# Editing a minibinder against a carotenoid oxygenase

The target is a carotenoid oxygenase from Candidatus Roizmanbacteria.

Target sequence, possibly a single domain: MKTIIFDFDGTIADTWKVVIKILKEKEEEWGLPAITKETFADFRGKPFLELIKKYNIVLLKLPFVVSKTQKELKSRMVQVSLFKGVKEVIMNLKKREYHLGILTTNSKENVLFFLKRHGLDVFDFIQSEPSLLGKDKALRKILDKNSLEPTEVLYIGDEIRDIDACKENNVKIISVTWGFNTKDILKTNNPDFLVDHPSEILKIIGE

Starting binder sequence: MSIDVSKFTFKSFFKIAEKITEKELKKLKKILKEKGIKKAEKALIMLIRQKFDPDGKLAKELIKYLEKQ

Backbone model:
């Protein structure tokens, strides 16, 4: 194992916490369903098509809500925090001289701003891939661009999309449960490893 | 690239919708005013299909959802 690639949103940065905060603050103004513990759990763990039926969601509203949320989020990027324990893991891996990368659909500018602000500007590459192509093609691009063998790479991510992309590319994944997808949906998608705390990443890599 | 609708989540939708431009949103709003909500929602589904759903798998399910409303 030579190279470790992290997802950004939901793995390193708690972007979704700020998005949820925006949606809660704006729920009456934007006419959103109330965000409860049950609603939040549903949105993290259940398919989109099931949820639009359950909550009788007006499809046309969704892109406008997303647009408004993005405008609000832009002014709140300083509120986006690290997940607890993640900085310590990344700094430990850097000290061990691992090749460190980020694969993200977020903008490279936002990622660099975040990393600098948190003293984490230690990554060897950042691949921002906002394309319509899935994460599987984006991961393939990284492998080819950096001349990496799949067996030399470990991926760390919080969504089932990450698991699928890694399987497609024969890359091992550590799925993390502190991000967007629930532990249950991650587990049922058979990641190579599943961890609840960042420190467990070091146990897997060290051995 | 192909969307697997069984694994398509609200986060998936949020990521797609982030890429819908202000010009495209303004066009949807104009269709809503001139032709009503059903036409505007169909235009949204076609936009999603065009930009993000080349196989039309998500669009088919969204059309079914609208037909049940």
């Amino acid at each position: 194992m030579k190279t470790i690639i992290f997802d950004f949103d939901g793995t390193i940065a708690d972007t979704w916490k700020v998005v949820i905060k925006i949606l809660k603050e704006k729920e009456e103004e934007w006419g959103l369903p109330a965000i409860t513990k049950e609603t939040f759990a549903d949105f993290r763990g259940k398919p989109f098509l099931e949820l639009i039926k359950k909550y009788n969601i007006v499809l046309l509203k969704l892109p406008f809500v997303v647009s408004k949320t993005q405008k609000e989020l832009k002014s709140r990027m300083v509120q986006v925090s690290l997940f607890k324990g993640v900085k310590e893991v990344i700094m430990n891996l850097k000290k061990r001289e691992y090749h460190l990368g980020i694969l993200t659909t977020n903008s490279k500018e936002n990622v660099l701003f975040f990393l600098k602000r948190h003293g984490l500007d230690v990554f060897d590459f950042i691949q921002s891939e906002p394309s319509l192509l899935g994460k599987d093609k984006a991961l393939r691009k990284i492998l080819d661009k950096n001349s990496l063998e799949p067996t030399e790479v470990l991926y760390i991510g919080d969504e089932i999309r990450d698991i699928d992309a890694c399987k497609e590319n024969n890359v091992k994944i550590i799925s993390v449960t502190w991000g967007f997808n629930t532990k249950d949906i991650l587990k049922t998608n058979n990641p190579d490893f599943l961890v609840d705390h960042p420190s467990e990443i070091l146990k897997i890599i060290g051995e | 690239m192909s969307i697997d609708v069984s694994k398509f989540t609200f986060k998936s939708f949020f990521k797609i919708a982030e890429k819908i431009t202000e010009k495209e949103l303004k066009k949807l709003k104009k269709i809503l005013k001139e032709k009503g909500i059903k036409k505007a929602e169909k235009a949204l589904i076609m936009l999603i299909r065009q930009k993000f759903d080349p196989d039309g798998k998500l669009a088919k399910e969204l059309i079914k959802y609208l037909e049940k409303q």

Every structure and outcome here comes from computation rather than measurement.

1. Does K11R/E41D reduce the binder's affinity for the target? No, predicted affinity seems steady, and the starting design stays. In the binder's first helix, Arg11 keeps the lysine's salt bridge to target Glu159, but loses Asp158 and Trp16 and sits near the target's positively charged Arg161. In the third helix, the shorter Asp41 hydrogen-bonds to the backbone of target Leu60, whereas glutamate also reaches Leu59.

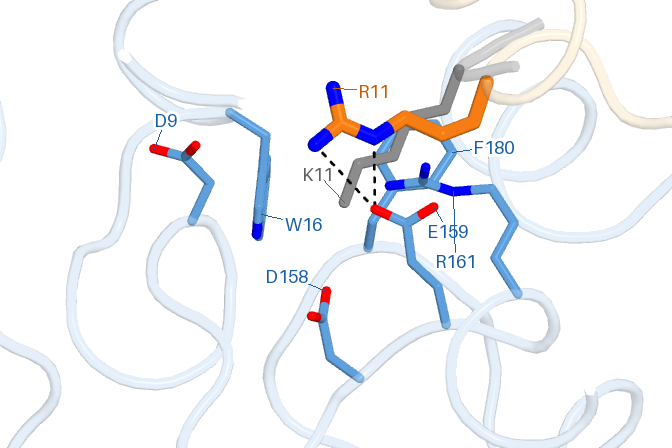
K11R, with the old side chain gray, the new one orange, and target residues including Trp16, Asp158, Glu159 and Arg161 blue. Here and below, any dashes link polar atoms that lie close in one sampled model; the discussion ignores those that don't recur across predictions.

2. Should K7Q/F14Q/K51R be considered a gain-of-binding mutant? No, it is predicted to lose binding heavily. It cannot be placed reliably on the target, so only the old contacts offer clues. Binder Phe14 rests against target Trp16, Val19, Val66, Thr69 and Gln70, Lys7 pairs with target Asp164, and Lys51 is peripheral. Putting polar glutamine on that partly greasy patch is a plausible cause.

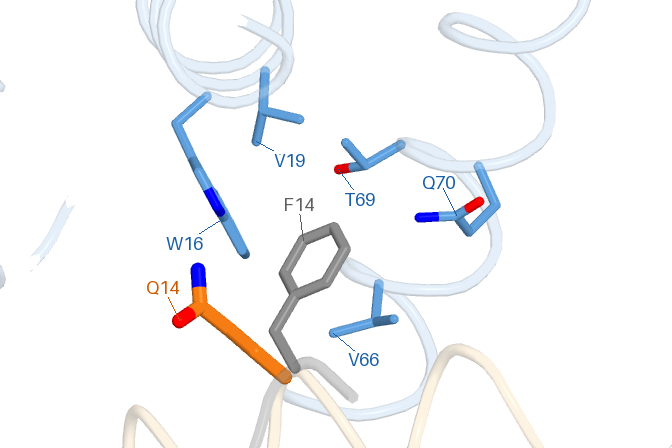
F14Q overlaid on the earlier pose, near target Trp16, Val19 and Val66.

3. Is L28A/L62G/Y65Q likely to gain or lose affinity? It is predicted to lose a great deal, with no dependable binding position. In the binder's fourth helix, Leu62 normally meets target Leu59, and Tyr65 hydrogen-bonds to the backbones of target Ile52 and Ile57. Binder Leu28 only grazes the target. All three edits remove nonpolar bulk, and glycine may also loosen the helix.

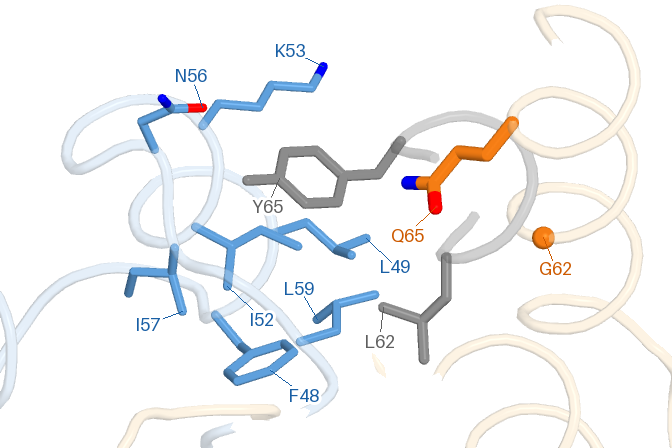
Y65Q and L62G overlaid on the earlier pose, near target Ile52, Ile57 and Leu59.

4. Does A17L/I37L reduce affinity? No, computed affinity seems unchanged, and neither edit is kept. Binder Ala17 reaches only target Val66, while leucine also covers Leu62 and Pro63. Binder Leu37 settles against target Val58 and Leu60. These nonpolar gains may be offset as binder Phe10 and Phe14 lose touch with target Ile57 and Gln70, respectively.

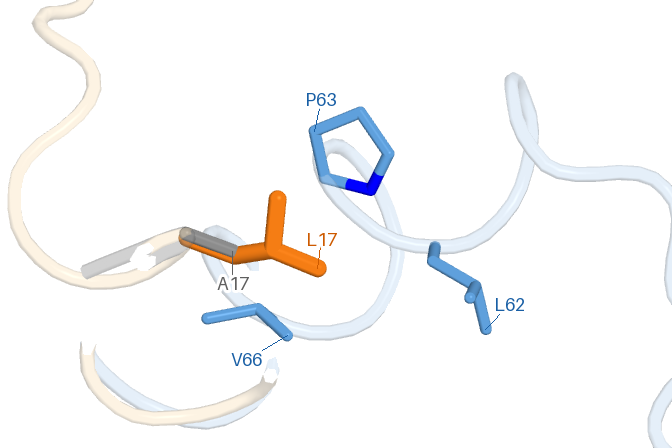
A17L beside target Leu62, Pro63 and Val66.

5. Does S12D/A17L count as a gain of binding? No, it is neutral in the prediction, so the starting design stays. Binder Leu17 again broadens its packing. Asp12 turns serine's marginal contact with target Arg161 into a salt bridge, but lies near the target's negative Glu159. That repulsion, and a lost hydrogen bond from binder Lys15 to target Thr105, may cancel the benefit.

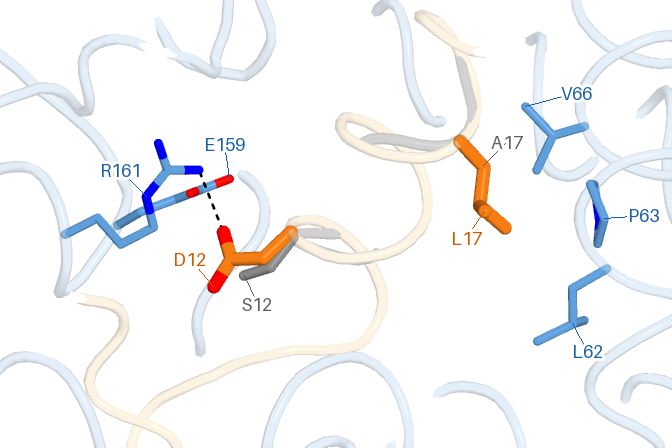
A17L and S12D with target Leu62, Pro63, Val66, Glu159 and Arg161.

6. Would F13Y/K29V gain or lose affinity? A large loss is predicted, and the bound arrangement becomes uncertain. Binder Phe13 lies among target Phe48, Leu62 and Pro63, a nonpolar setting that may not accept tyrosine's hydroxyl. Binder Lys29 leans on target Phe64, which a short valine might miss. Either edit could be responsible.

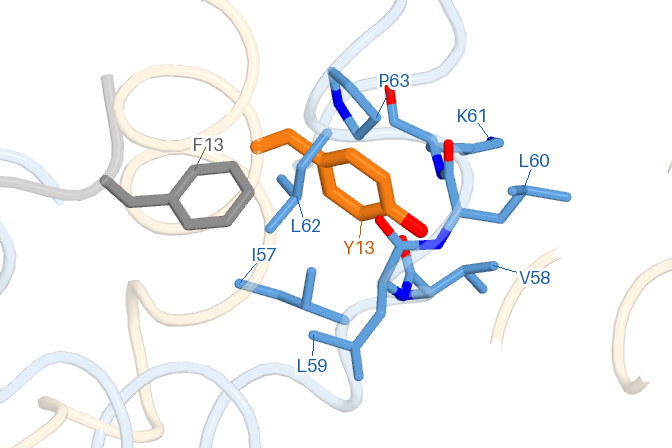
F13Y overlaid on the earlier pose, beside target Ile57 through Pro63.

7. Does I20A/E61N weaken binding? Yes, predicted affinity falls sharply, and no reliable complex emerges. Binder Glu61 normally touches target Leu49, while Ile20, in a loop, just brushes target Pro63. Such modest contacts do not explain so large a loss.

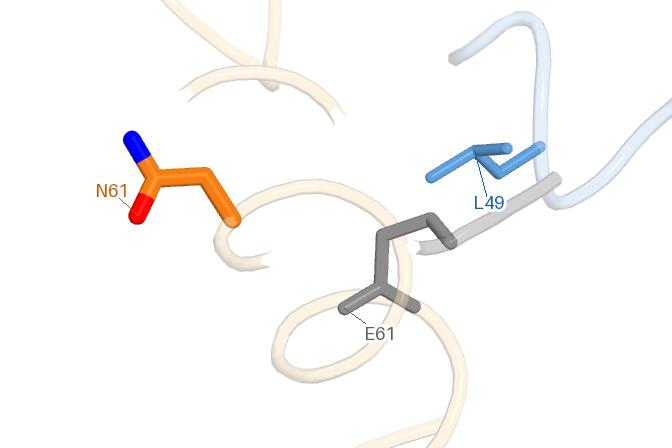
E61N overlaid on the earlier pose, beside target Leu49.

8. Is L25I/L66R a gain-of-binding mutant? No, it is expected to lose binding. Binder Ile25 preserves leucine's contacts with target Pro63 and Phe64, but nearby Glu22 loses its hydrogen bond to target Ser67. Binder Arg66 gives up the packing against target Leu59, probably because a charged side chain suits that greasy partner poorly.

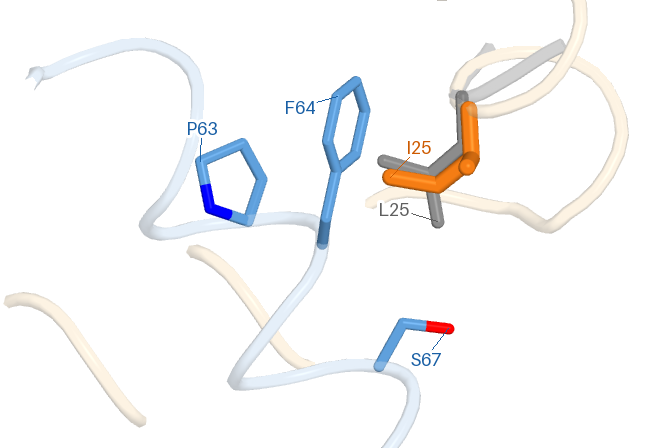
L25I beside target Pro63, Phe64 and Ser67.

9. Is affinity likely to rise or fall with I20K/L28M? It is predicted to fall steeply, leaving the binder's placement unclear. Binder Ile20 and Leu28 only skim target Pro63 and Phe64, so the contacts say little. Mutant 7 also replaces Ile20, which hints that this residue supports the binder's own fold.

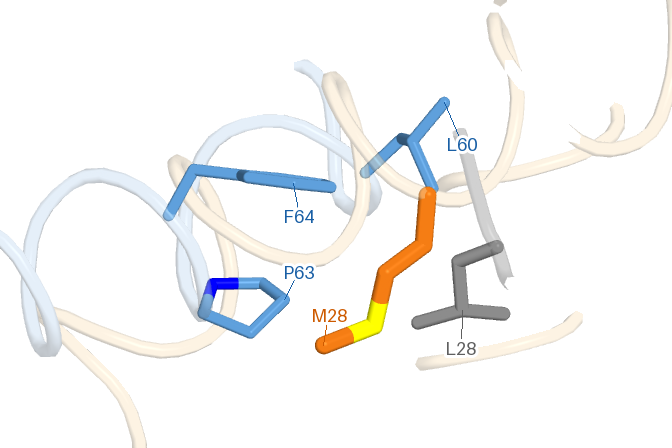
L28M overlaid on the earlier pose, near target Leu60, Pro63 and Phe64.

10. Does F8P/I20Y/Y65R reduce affinity? Yes, computed affinity drops greatly, with no trustworthy bound structure. The backbone of binder Phe8 hydrogen-bonds to that of target Phe48, a pairing that proline, rigid and lacking an amide hydrogen, could disrupt. Binder Arg65 would also put positive charge where tyrosine lies against target Lys53, and Ile20 is again replaced.

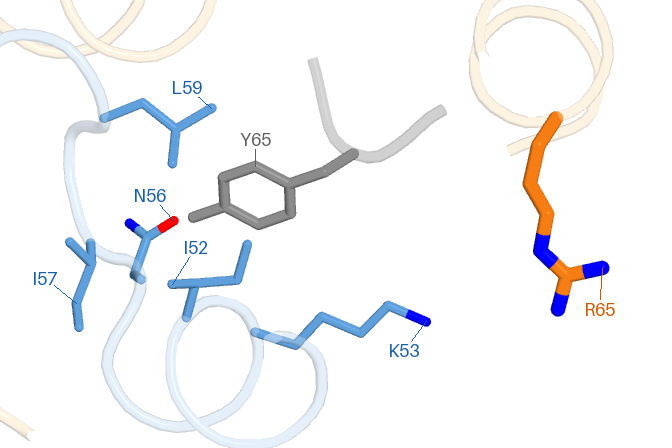
Y65R overlaid on the earlier pose, near target Ile52, Lys53 and Ile57.

11. Should K7F/K29F/I45F be considered a gain of binding? No, modelled binding is far weaker, and no clear fit is found. The edits remove binder Lys7's salt bridge to target Asp164 and put rings where Lys29 and Ile45 meet target Phe64 and Leu59. Those partners are hydrophobic, but there may be no room for more bulk.

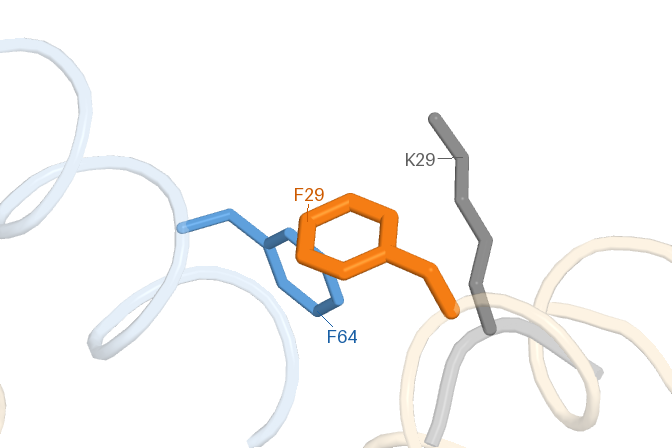
K29F overlaid on the earlier pose, beside target Phe64.

12. Is L25V/L62V likely to gain or lose affinity? It is predicted to lose heavily, without settling into a reliable position. Binder Leu25 covers target Pro63 and Phe64, and binder Leu62 meets target Leu59. Valine is also nonpolar, but its shorter reach and lower preference for helices may matter at either site.

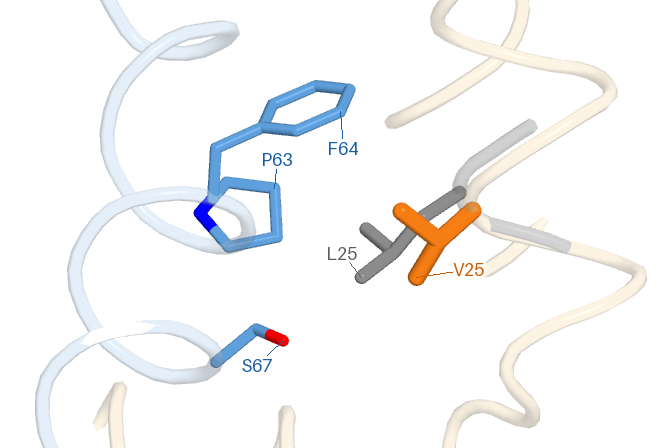
L25V overlaid on the earlier pose, near target Pro63, Phe64 and Ser67.

13. Does K11R/A17L/K19Q reduce affinity? No, predicted affinity increases, making this the best design so far. Binder Arg11 bridges to target Glu159 and lies against Phe180, this time retaining Trp16 too. Binder Leu17 spans target Leu62, Pro63 and Val66, while Gln19 loosens the lysine's contact with target Pro130. K11R and A17L have each appeared in neutral mutants, so the gain may come from combining them or from removing Lys19's charge. All three edits carry forward.

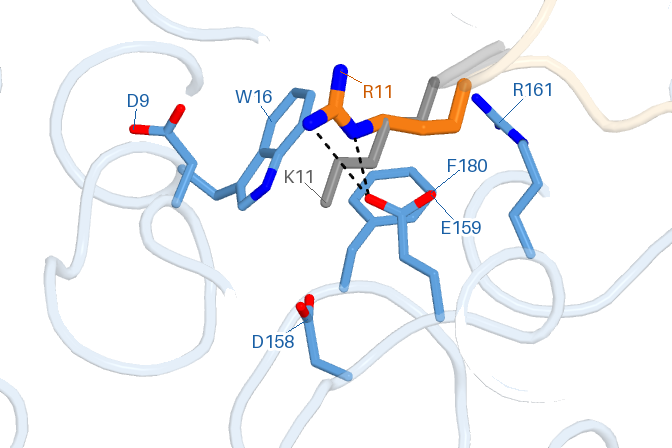
K11R among target Trp16, Glu159, Arg161 and Phe180.

14. Does E22N/L58Q qualify as a gain of binding? No, it is predicted to bind far less well than the best design so far. Binder Glu22 hydrogen-bonds to target Ser67 and forms a salt bridge with Lys71, and the shorter, neutral asparagine does neither. Binder Leu58 hardly meets the target, yet in this mutant its helix neighbors Glu61 and Leu62 lose target Leu49 and Leu59. Gln58 may therefore unsettle the fourth helix.

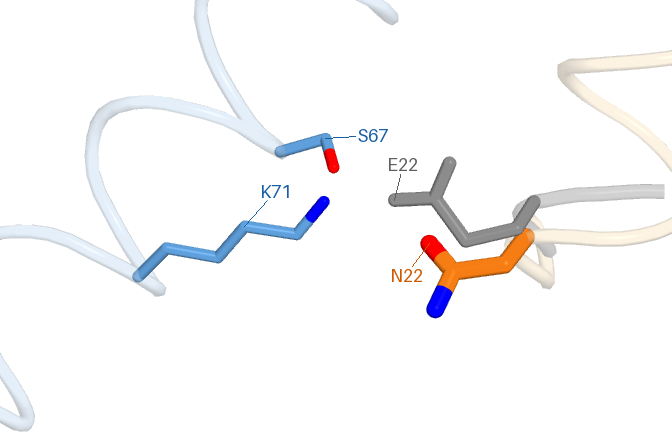
E22N beside target Ser67 and Lys71.

15. Would M1L/F8H raise or lower affinity? It is expected to lower it, and both edits are dropped. Binder His8 keeps the backbone hydrogen bond to target Phe48 but loses phenylalanine's packing there, suggesting that a more polar ring fits less well. Binder residue 1 also shifts from target Leu133 to Glu168, which may contribute.

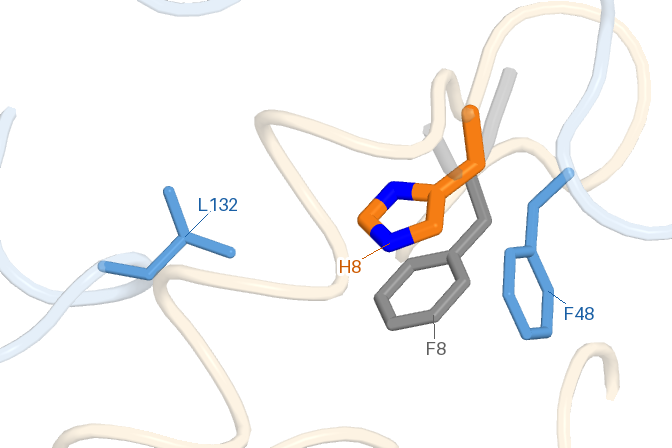
F8H near target Phe48 and Leu132.

16. Does S12D/E41D reduce affinity? No, computed affinity rises, and both edits join the best design so far. Binder Asp12 forms a salt bridge with target Arg161 and rests on Leu132, both of which serine only grazes. Binder Asp41 trades glutamate's packing against target Leu60 for a hydrogen bond to its backbone, and Lys15 gains one to the backbone of target Thr105. Each edit appears earlier in a neutral mutant, so their value seems to depend on the accompanying sequence.

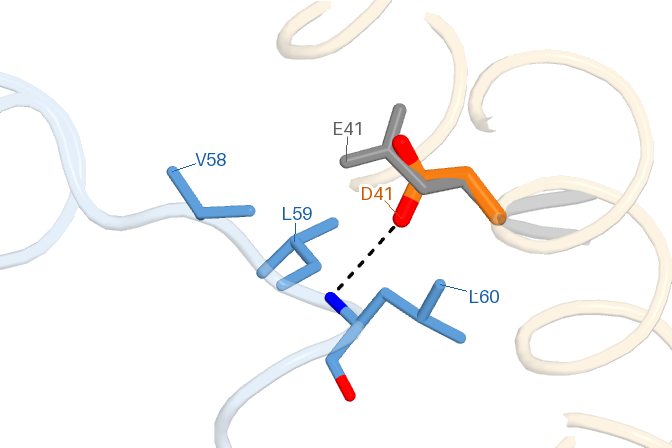
E41D beside target Val58, Leu59 and Leu60.

17. Should S6K/I37L be considered a gain-of-binding mutant? No, it loses binding in the prediction and is set aside. Binder Leu37 sits more closely than isoleucine against target Val58 and Leu60, and Lys6, replacing a serine with no steady partner, just reaches target Pro47. However, binder Lys15 loses its bond to the backbone of target Thr105. The contacts at the edited sites do not explain the decline.

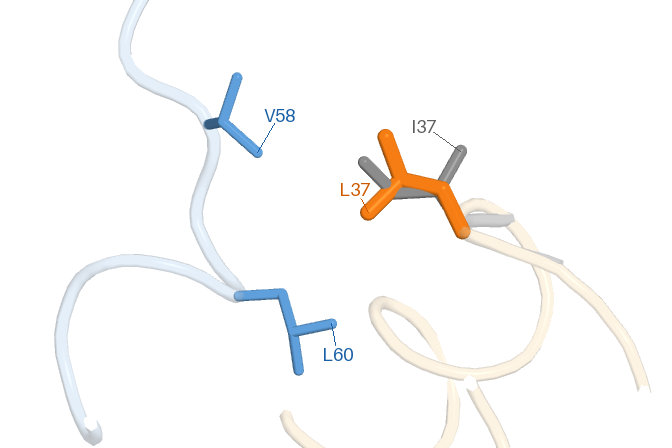
I37L beside target Val58 and Leu60.

18. Is F8L/R11G/L25V likely to gain or lose affinity? It is predicted to lose affinity and is not kept. Binder Gly11 forfeits arginine's salt bridge to target Glu159 and most of its contact with Trp16 and Phe180. Binder Leu8 holds only the backbone bond to target Phe48, and Val25 keeps target Phe64 but exchanges Pro63 for Ser67. Any of these smaller side chains could contribute to the loss.

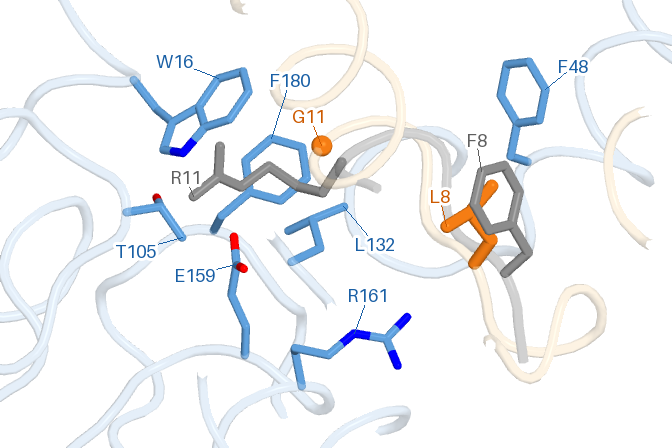
R11G and F8L with target Trp16, Phe48, Glu159 and Phe180.

The best design overall is mutant 16, which carries K11R/S12D/A17L/K19Q/E41D. Its interface is modelled with confidence, and it is predicted to bind far better than the starting design.

Final binder sequence: MSIDVSKFTFRDFFKILEQITEKELKKLKKILKEKGIKKADKALIMLIRQKFDPDGKLAKELIKYLEKQ

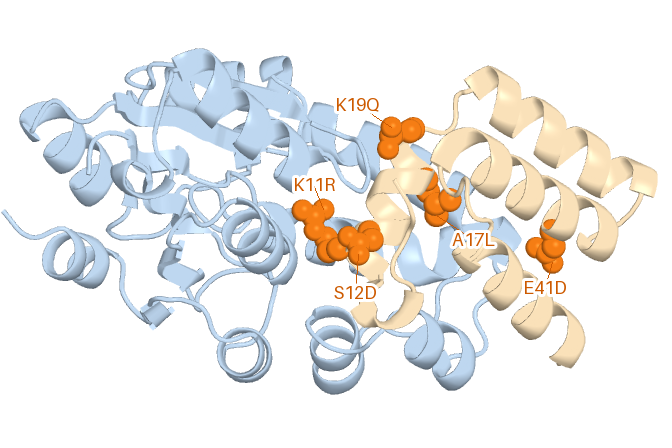
The final complex, with the target pale blue, the binder pale orange and the side chains that differ from the start as orange spheres.

For this target, the predictions favor broad hydrophobic coverage of its surface from Phe48 to Val66. The binder supplies this with aromatic Phe8, Phe10, Phe13, Phe14 and Tyr65, and with leucines at 17, 25, 44, 62 and 66. Phe8 and Tyr65 also hydrogen-bond to the target's backbone.

Around that core, they favor matched polar partners. Binder Arg11, Asp12 and Glu22 pair with target Glu159, Arg161 and Lys71, respectively. In the final model, binder Lys15, Gln19 and Asp41 hydrogen-bond to the backbones of target Thr105, Pro130 and Leu60.

The predictions disfavor mutants that shrink the core side chains or make them polar, remove the salt bridges at binder positions 11 or 22, add several bulky rings at once, or replace binder Ile20 or Leu58, which may support the fold. No edit is tested alone, so these preferences are inferred from combinations, and extra contacts by themselves do not guarantee better predicted binding.